# A nanobody against the charged surface of PhnA

A surface that mixes acids, bases and hydrocarbon poses an awkward chemical problem. Charged groups are comfortable in water, so a binder that covers them must offer something in return, while also fitting the nonpolar groups between them. The site considered here, on the bacterial protein PhnA, spreads such a mixture across strands and loops.

Target sequence: MVVKDSNGNQLNDGDSVSVIKDLSPKGAPTIKRGTKVKIRLTDNEEEVEGKVNGSMMVLRVEFLKKL

Starting nanobody: QVQLQESGGGLVQAGGSLRLSCAASGGTSSLQLMAWFRQAPGKAREFAAGIAVKNGATDYEDSVKGRFTISRDNAKNTMYLQMNSLKPEDTAVYYCAATRAYTDDDLSKESRYSYWGKGTQVTVSS

The two are predicted to dock like this:
Amino acid sequence: MVVKDSNGNQLNDGDSVSVIKDLSPKGAPTIKRGTKVKIRLTDNEEEVEGKVNGSMMVLRVEFLKKL
Amino acid sequence: QVQLQESGGGLVQAGGSLRLSCAASGGTSSLQLMAWFRQAPGKAREFAAGIAVKNGATDYEDSVKGRFTISRDNAKNTMYLQMNSLKPEDTAVYYCAATRAYTDDDLSKESRYSYWGKGTQVTVSS
Repeated sequence: MVVKDSNGNQLNDGDSVSVIKDLSPKGAPTIKRGTKVKIRLTDNEEEVEGKVNGSMMVLRVEFLKKL
Repeated sequence: QVQLQESGGGLVQAGGSLRLSCAASGGTSSLQLMAWFRQAPGKAREFAAGIAVKNGATDYEDSVKGRFTISRDNAKNTMYLQMNSLKPEDTAVYYCAATRAYTDDDLSKESRYSYWGKGTQVTVSS
């Protein structure tokens, strides 16, 4: 399983990524563009997880850019 | 790993009602969105209704607004689709879909959903 960011760059556990657009889910707080997240891989190649504002969150790789 | 199981499909006469259920298991406390998609014979799979798990916000495809109601029982980790005033064009395989990912506000995009049920057939006869 190979996990890639929005630009096709491979992601691994411990990588840092930046959010490439505001993520404003319906009725939930916004994660602003440019937010930096240290990630961990999941069992799904389209997602990673990482801590944002003190909470572990799952993020789609299409919204992430490897730093 | 989240698993989804649909039930409640069947044959119903036009004008009738059906309620679909989607039971979710495995890691369900982290779910962000759930939705129903449907695929009519010879057509692409399309969004029908979606619900944000945390606050209950909903969205509907225009063709089902006012006839379908999506809801969720948080204690049972079960999503429902109440389908009223059914028409022959509602005939389709209905799929339950879910994601754990924090996304944008577009519930209708199929690519947002990582977990899918096997589908349940709904047939509306005239």

All structures and binding outcomes here come from a predictive model, and none was measured. Residues are numbered sequentially along each chain, without an antibody numbering scheme.

The starting nanobody meets PhnA mainly through its third binding loop, CDR3, with help from CDR2. Each trial mutates the best design so far, called the parent, and is compared with it.

## The CDR3 core and nearby loop positions

Q: What happens when binder Ala57 goes to Asn and Ala101 to Gln? Ala57, in CDR2, rests against target Lys26, while Ala101, in CDR3, sits among target Glu47, Val58 and Arg60.

A: The pair is predicted to impair binding, so the parent stays. The model finds no reliable placement for the variant. Either larger, polar side chain could be responsible, and this trial cannot separate them.

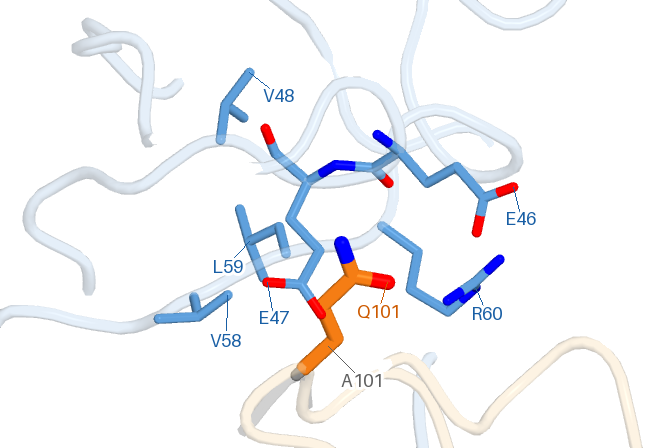
Binder Ala101 to Gln, overlaid on the parent's pose near target Glu47, Val58 and Arg60, with the old side chain gray, the new one orange and target residues blue. These views use one predicted model apiece and draw its polar contacts as dashes; the discussion ignores those that don't recur across predictions.

Q: How does binder Ala101 to Val fare alone? It replaces the methyl that touches target Glu47, Val58 and Arg60 with a branched hydrocarbon.

A: This mutation is computed to be unfavorable and is dropped. No dependable complex emerges. Since valine is nonpolar like alanine, size or branching is the likely problem.

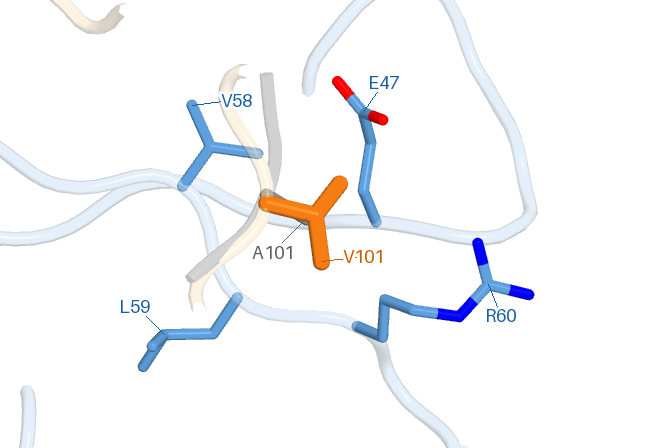
Binder Ala101 to Val beside target Glu47, Val58, Leu59 and Arg60.

Q: What about binder Tyr113 to Ile, at a CDR3 position with no consistent target contact?

A: The variant is less likely to bind, by the model, and is set aside. Its pose is uncertain, and direct contacts do not explain the result. The ring may help support CDR3 from within the nanobody.

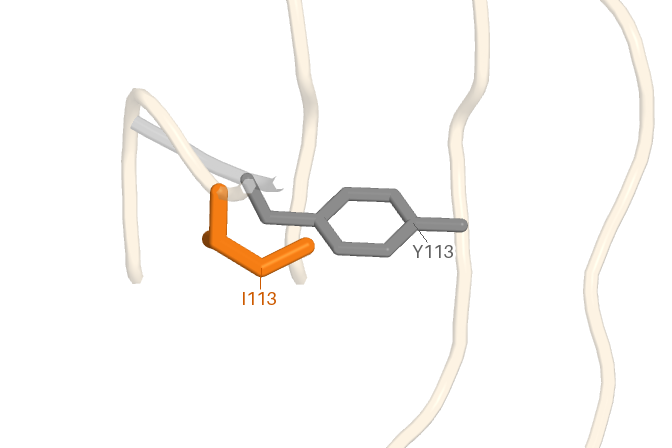
Binder Tyr113 to Ile, overlaid on the parent's pose, with no target residue close enough to draw.

Q: What does binder Ala101 to Ile do? It offers target Glu47, Val58 and Arg60 much more hydrophobic surface than the alanine they touch.

A: Binding is predicted to suffer, with no settled pose, so alanine remains. Together with valine, this suggests a space that fits a methyl but cannot take a branched side chain.

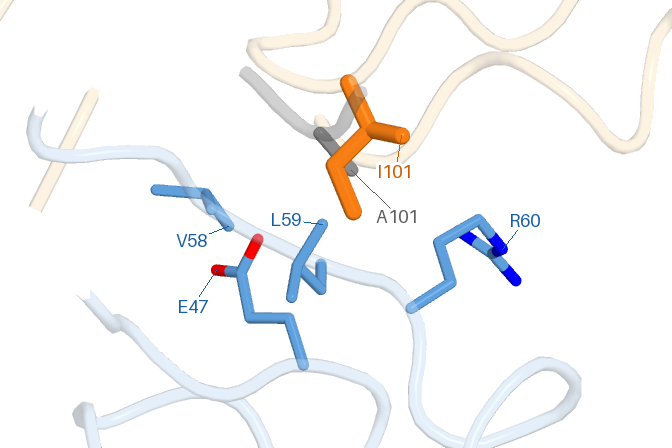
Binder Ala101 to Ile among target Glu47, Val58, Leu59 and Arg60.

Q: Does binder Thr58 to Gln make a difference? This CDR2 threonine only grazes target Lys26.

A: Predicted binding is about the same, and the parent is retained. Glutamine also just brushes the lysine, so its extra reach apparently finds no useful partner.

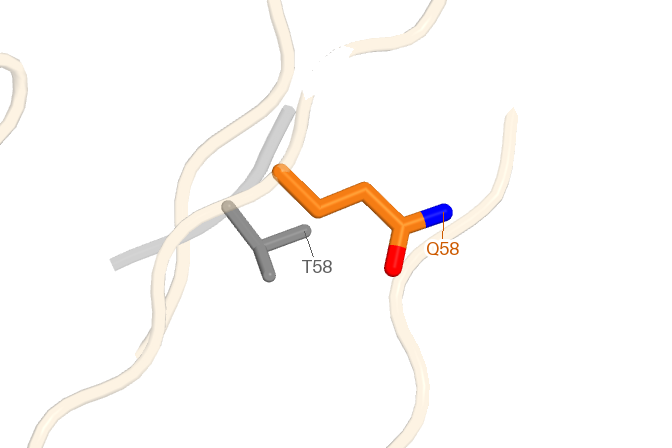
Binder Thr58 to Gln, with no target residue near enough to show.

## Where CDR3 meets the target's charges

Q: What follows from binder Asp104 to Asn? The aspartate forms a salt bridge with target Lys21, and asparagine has nearly the same shape without the charge.

A: The swap is computed to be unfavorable and is not kept. The model no longer places the nanobody with confidence. Because the shape changes so little, the lost attraction to the lysine is the likeliest cause.

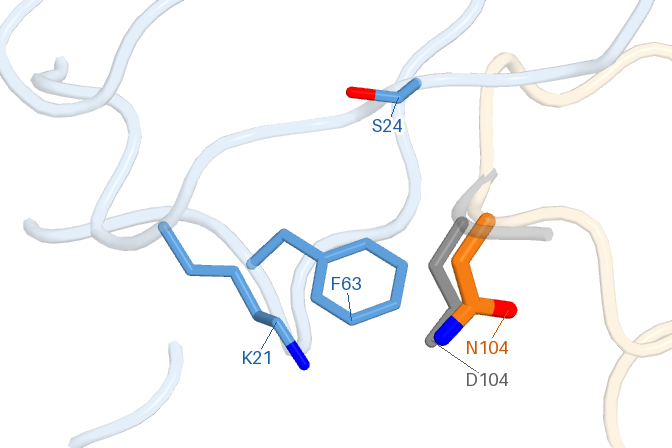
Binder Asp104 to Asn with target Lys21, Ser24 and Phe63.

Q: How do binder Arg100 to His and Asp104 to Phe behave together? Arg100 pairs with target Glu47 and leans on target Val58, while Asp104 pairs with target Lys21.

A: By the model, this variant is less likely to bind, and the parent stands. There is no trustworthy pose to inspect. Giving up both charges probably costs more than the rings can return, though the share of each mutation is unknown.

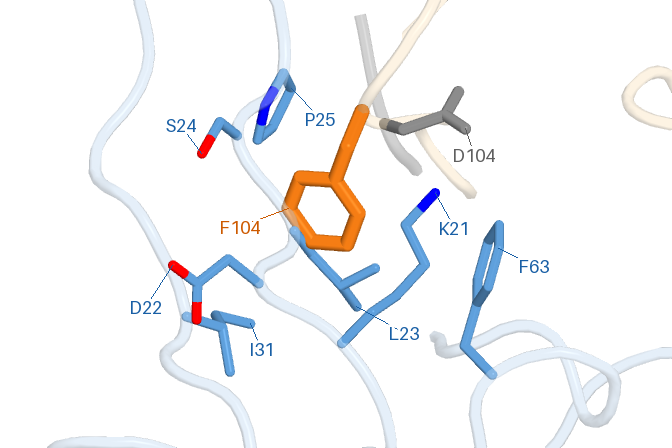
Binder Asp104 to Phe, overlaid on the parent's pose, with target residues including Lys21, Ser24 and Phe63.

Q: What is the effect of binder Arg112 to Tyr? The arginine forms a salt bridge with target Glu62.

A: It is predicted to improve binding greatly, and the variant becomes the parent. Tyrosine lies against target Arg60 and Phe63. Its ring plausibly suits their flat side chain groups, and the mutation also removes a positive charge near target Arg60. A salt bridge is worth judging together with its surroundings.

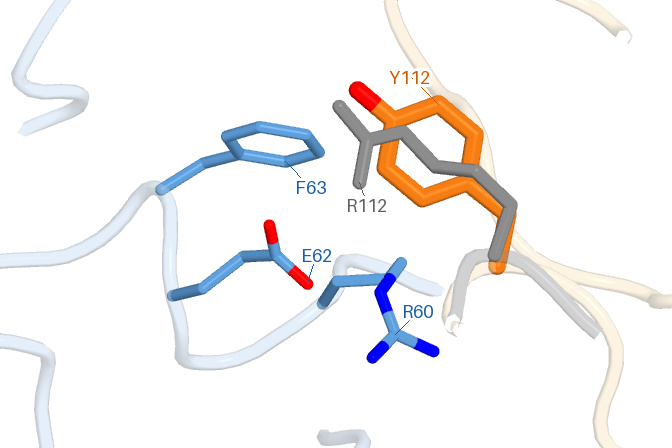
Binder Arg112 to Tyr beside target Arg60, Glu62 and Phe63.

Q: Next door, what comes of binder Ser111 to His? The serine hydrogen bonds to target Arg60 through its own backbone.

A: Histidine is computed to be favorable and is carried forward. The backbone bond survives, and the side chain adds a hydrogen bond to target Glu62. Its longer reach probably lets it engage the acid that binder Arg112 used to pair with.

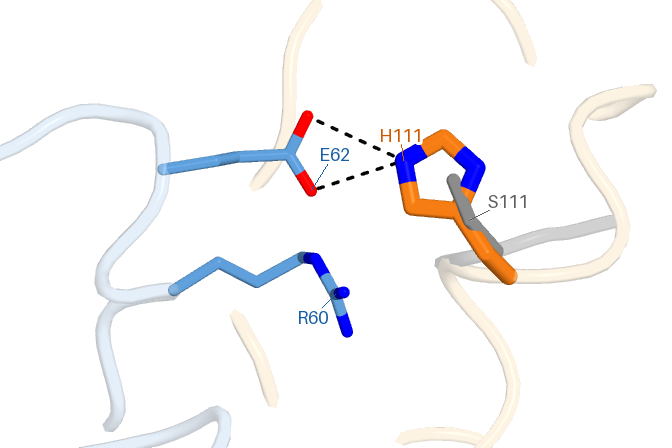
Binder Ser111 to His with target Arg60 and Glu62.

## Around the target's Pro25 and Lys26 loop

Q: What happens with binder Tyr102 to Val? The tyrosine touches target Leu23, Pro25, Ala28, Ile31 and Met57 and hydrogen bonds to the backbone of target Pro29. Its own backbone pairs with that of target Val58.

A: The variant is more likely to bind, by the model, and takes over as parent. Valine keeps the backbone pairing and touches target Pro25 and Met57, while binder Gln1 gains a hydrogen bond to target Asp43. The reduced packing does not explain the gain. One possibility is that valine, which favors extended strands, steadies the backbone pairing.

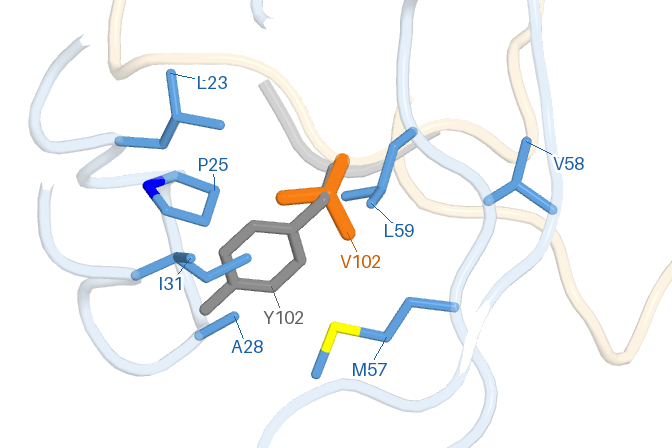
Binder Tyr102 to Val with target residues including Pro25, Ile31, Met57 and Val58.

Q: How does binder Thr58 to Val fare? It trades a hydroxyl for a methyl where the threonine lightly touches target Lys26.

A: The mutation is computed to be roughly neutral, so threonine stays. Contact with the lysine remains marginal. The bond from binder Gln1 to target Asp43 disappears, which suggests that it contributes little.

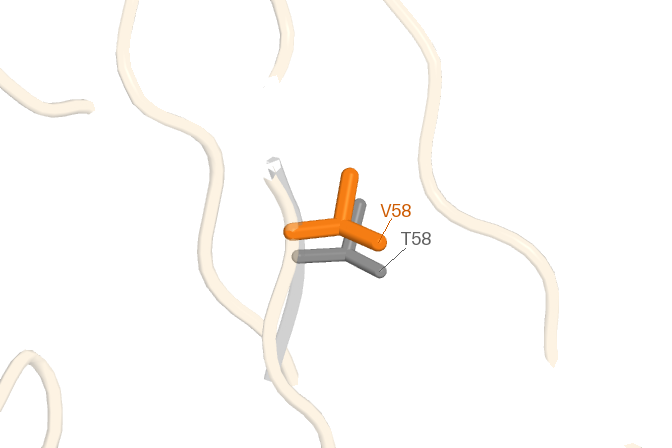
Binder Thr58 to Val, with no target residue within drawing range.

Q: What do binder Gln32 to Arg and Thr103 to Glu do together? Gln32, in CDR1, has no lasting target contact, and Thr103 only skims target Leu23, Ser24, Pro25, Arg60 and Phe63.

A: Together they are predicted to improve binding, and both enter the parent. Each new residue hydrogen bonds to the backbone of target Lys26, and Glu103 also rests on target Pro25.

Other contacts shift too. The backbone of binder Thr58 bonds to target Lys26, binder Arg100 gains a salt bridge with target Asp43, and binder Asp104 settles against target Lys21. Binder Gln1, Ala52 and Asp105 lose their respective contacts with target Asp43, Lys26 and Ser24. A better hold on the target loop may explain the gain, but neither mutation can be credited alone.

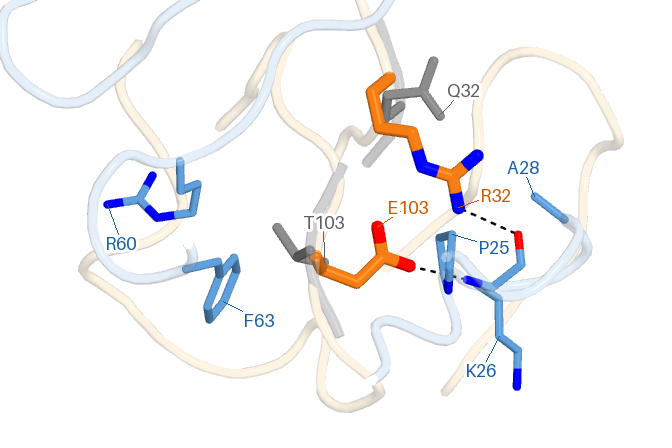
Binder Thr103 to Glu and Gln32 to Arg with target Pro25, Lys26, Ala28, Arg60 and Phe63.

Q: What about binder Glu103 to Ile? The glutamate touches target Pro25 and bonds to the backbone of target Lys26.

A: Isoleucine is predicted to impair binding, and glutamate is kept. Ile103 makes a backbone-to-backbone bond with target Ser24, and binder Val102 picks up target Ile31. However, binder Arg32 and Thr58 lose their bonds to target Lys26, and binder Arg100 loses its bridge to target Asp43. Glutamate thus seems to support a network beyond its own contacts.

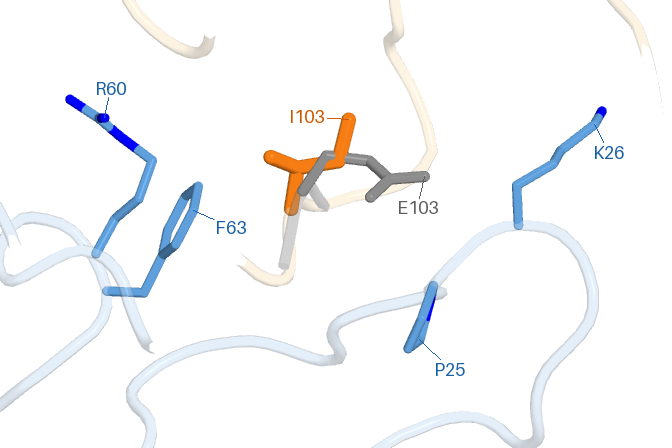
Binder Glu103 to Ile near target Pro25, Lys26, Arg60 and Phe63.

Q: What results from binder Ala57 to Val with Glu103 to Met? Ala57 lies against target Lys26, while Glu103 engages that lysine's backbone and target Pro25.

A: The combination is computed to be strongly unfavorable and is discarded. Both new residues make only glancing contact. Binder Val102 gains target Leu23, but binder Arg32 and Thr58 lose their bonds to target Lys26, and binder Asp104 loses its packing against target Lys21. As with isoleucine, removing the glutamate may loosen the network, although the valine at binder position 57 could also contribute.

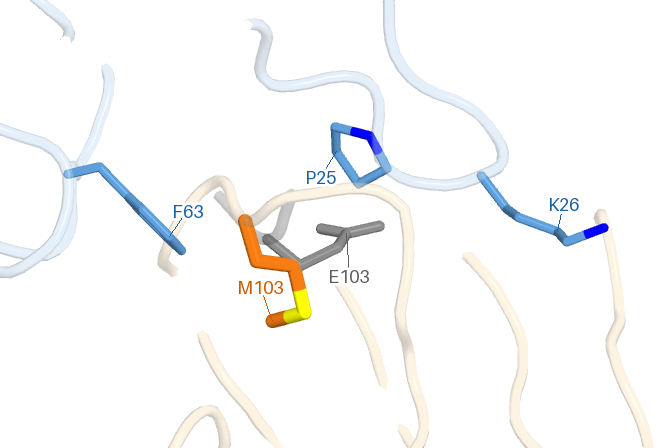
Binder Glu103 to Met near target Pro25, Lys26 and Phe63.

## The flanks of the interface

Q: How does binder Tyr112 to Asn turn out? In this parent, the tyrosine lies against target Arg60 and Phe63, and its backbone bonds to that arginine.

A: By the model, the variant is far less likely to bind, so tyrosine stays. No convincing pose remains. With both arginine and asparagine faring worse than tyrosine here, the broad aromatic surface probably matters beyond simply being uncharged.

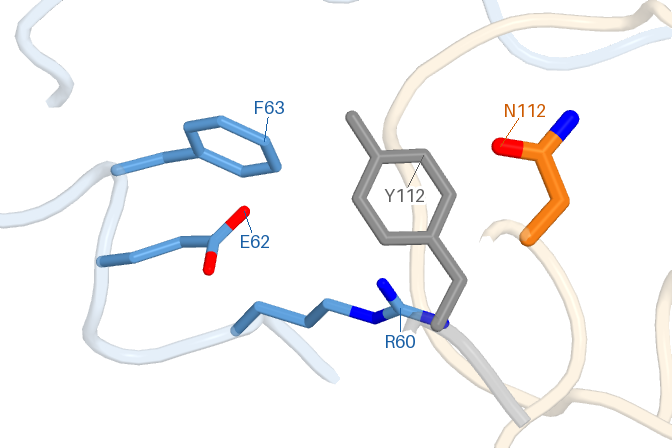
Binder Tyr112 to Asn beside target Arg60, Glu62 and Phe63.

Q: What does binder Asp59 to Gln do? This CDR2 aspartate has only faint contact with target Lys26.

A: It is predicted to impair binding severely, and the parent is unchanged. The model cannot settle on a pose, and so slight a contact does not account for that. The negative charge may attract the lysine from a distance, or the aspartate may help shape CDR2.

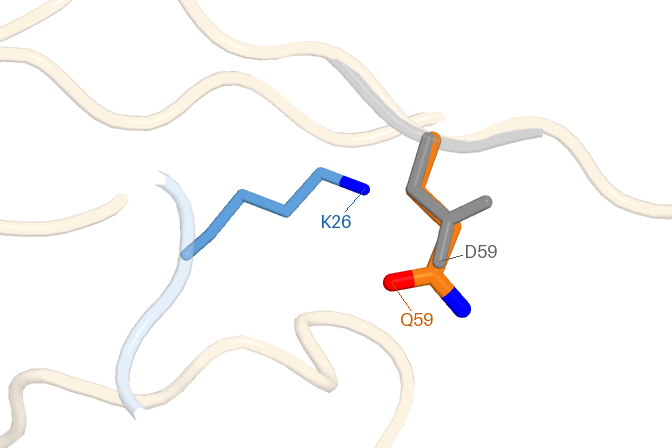
Binder Asp59 to Gln, overlaid on the parent's pose near target Lys26.

## The whole interface

The best design carries Gln32 to Arg, Tyr102 to Val, Thr103 to Glu, Ser111 to His and Arg112 to Tyr. By the model, it is far more likely to bind than the starting nanobody, and its interface is predicted with confidence.

Final sequence: QVQLQESGGGLVQAGGSLRLSCAASGGTSSLRLMAWFRQAPGKAREFAAGIAVKNGATDYEDSVKGRFTISRDNAKNTMYLQMNSLKPEDTAVYYCAATRAVEDDDLSKEHYYSYWGKGTQVTVSS

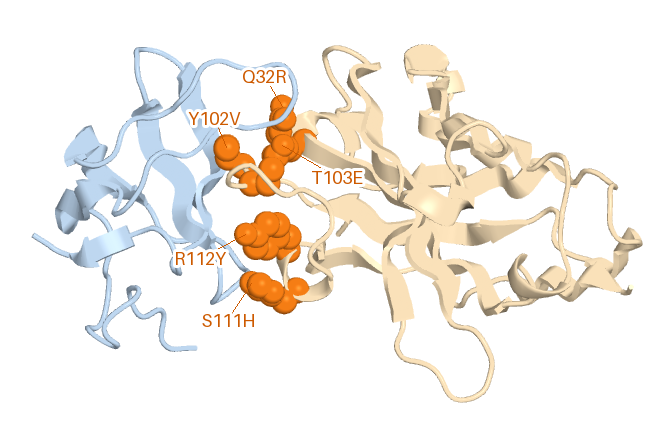
The final complex, with PhnA pale blue, the nanobody pale orange and side chains that differ from the start as orange spheres.

The predictions favor a compact CDR3 core against the target strand containing Val58. That means alanine at binder position 101 and valine over tyrosine at 102, where the backbones pair. Beside this core, they favor an aromatic ring at binder position 112 for target Arg60 and Phe63, and a hydrogen bonding side chain at 111 that reaches target Glu62.

They also favor an acid at binder position 104 for target Lys21. Binder Arg100 pairs with target Asp43 and Glu47, though its role is never tested alone. The target's Lys26 loop is best served by binder Arg32 and Glu103 together, with binder Asn55, Ala57 and Leu107 resting against it. Binder position 58 tolerates glutamine or valine in the parents where they are tried.

The predictions argue against branched bulk at binder position 101, hydrophobic replacements at 103, a small amide at 112 and neutral amides in place of the acids at 59 and 104. They also favor keeping binder Tyr113, which, like Asp59, appears to matter more than its contacts suggest.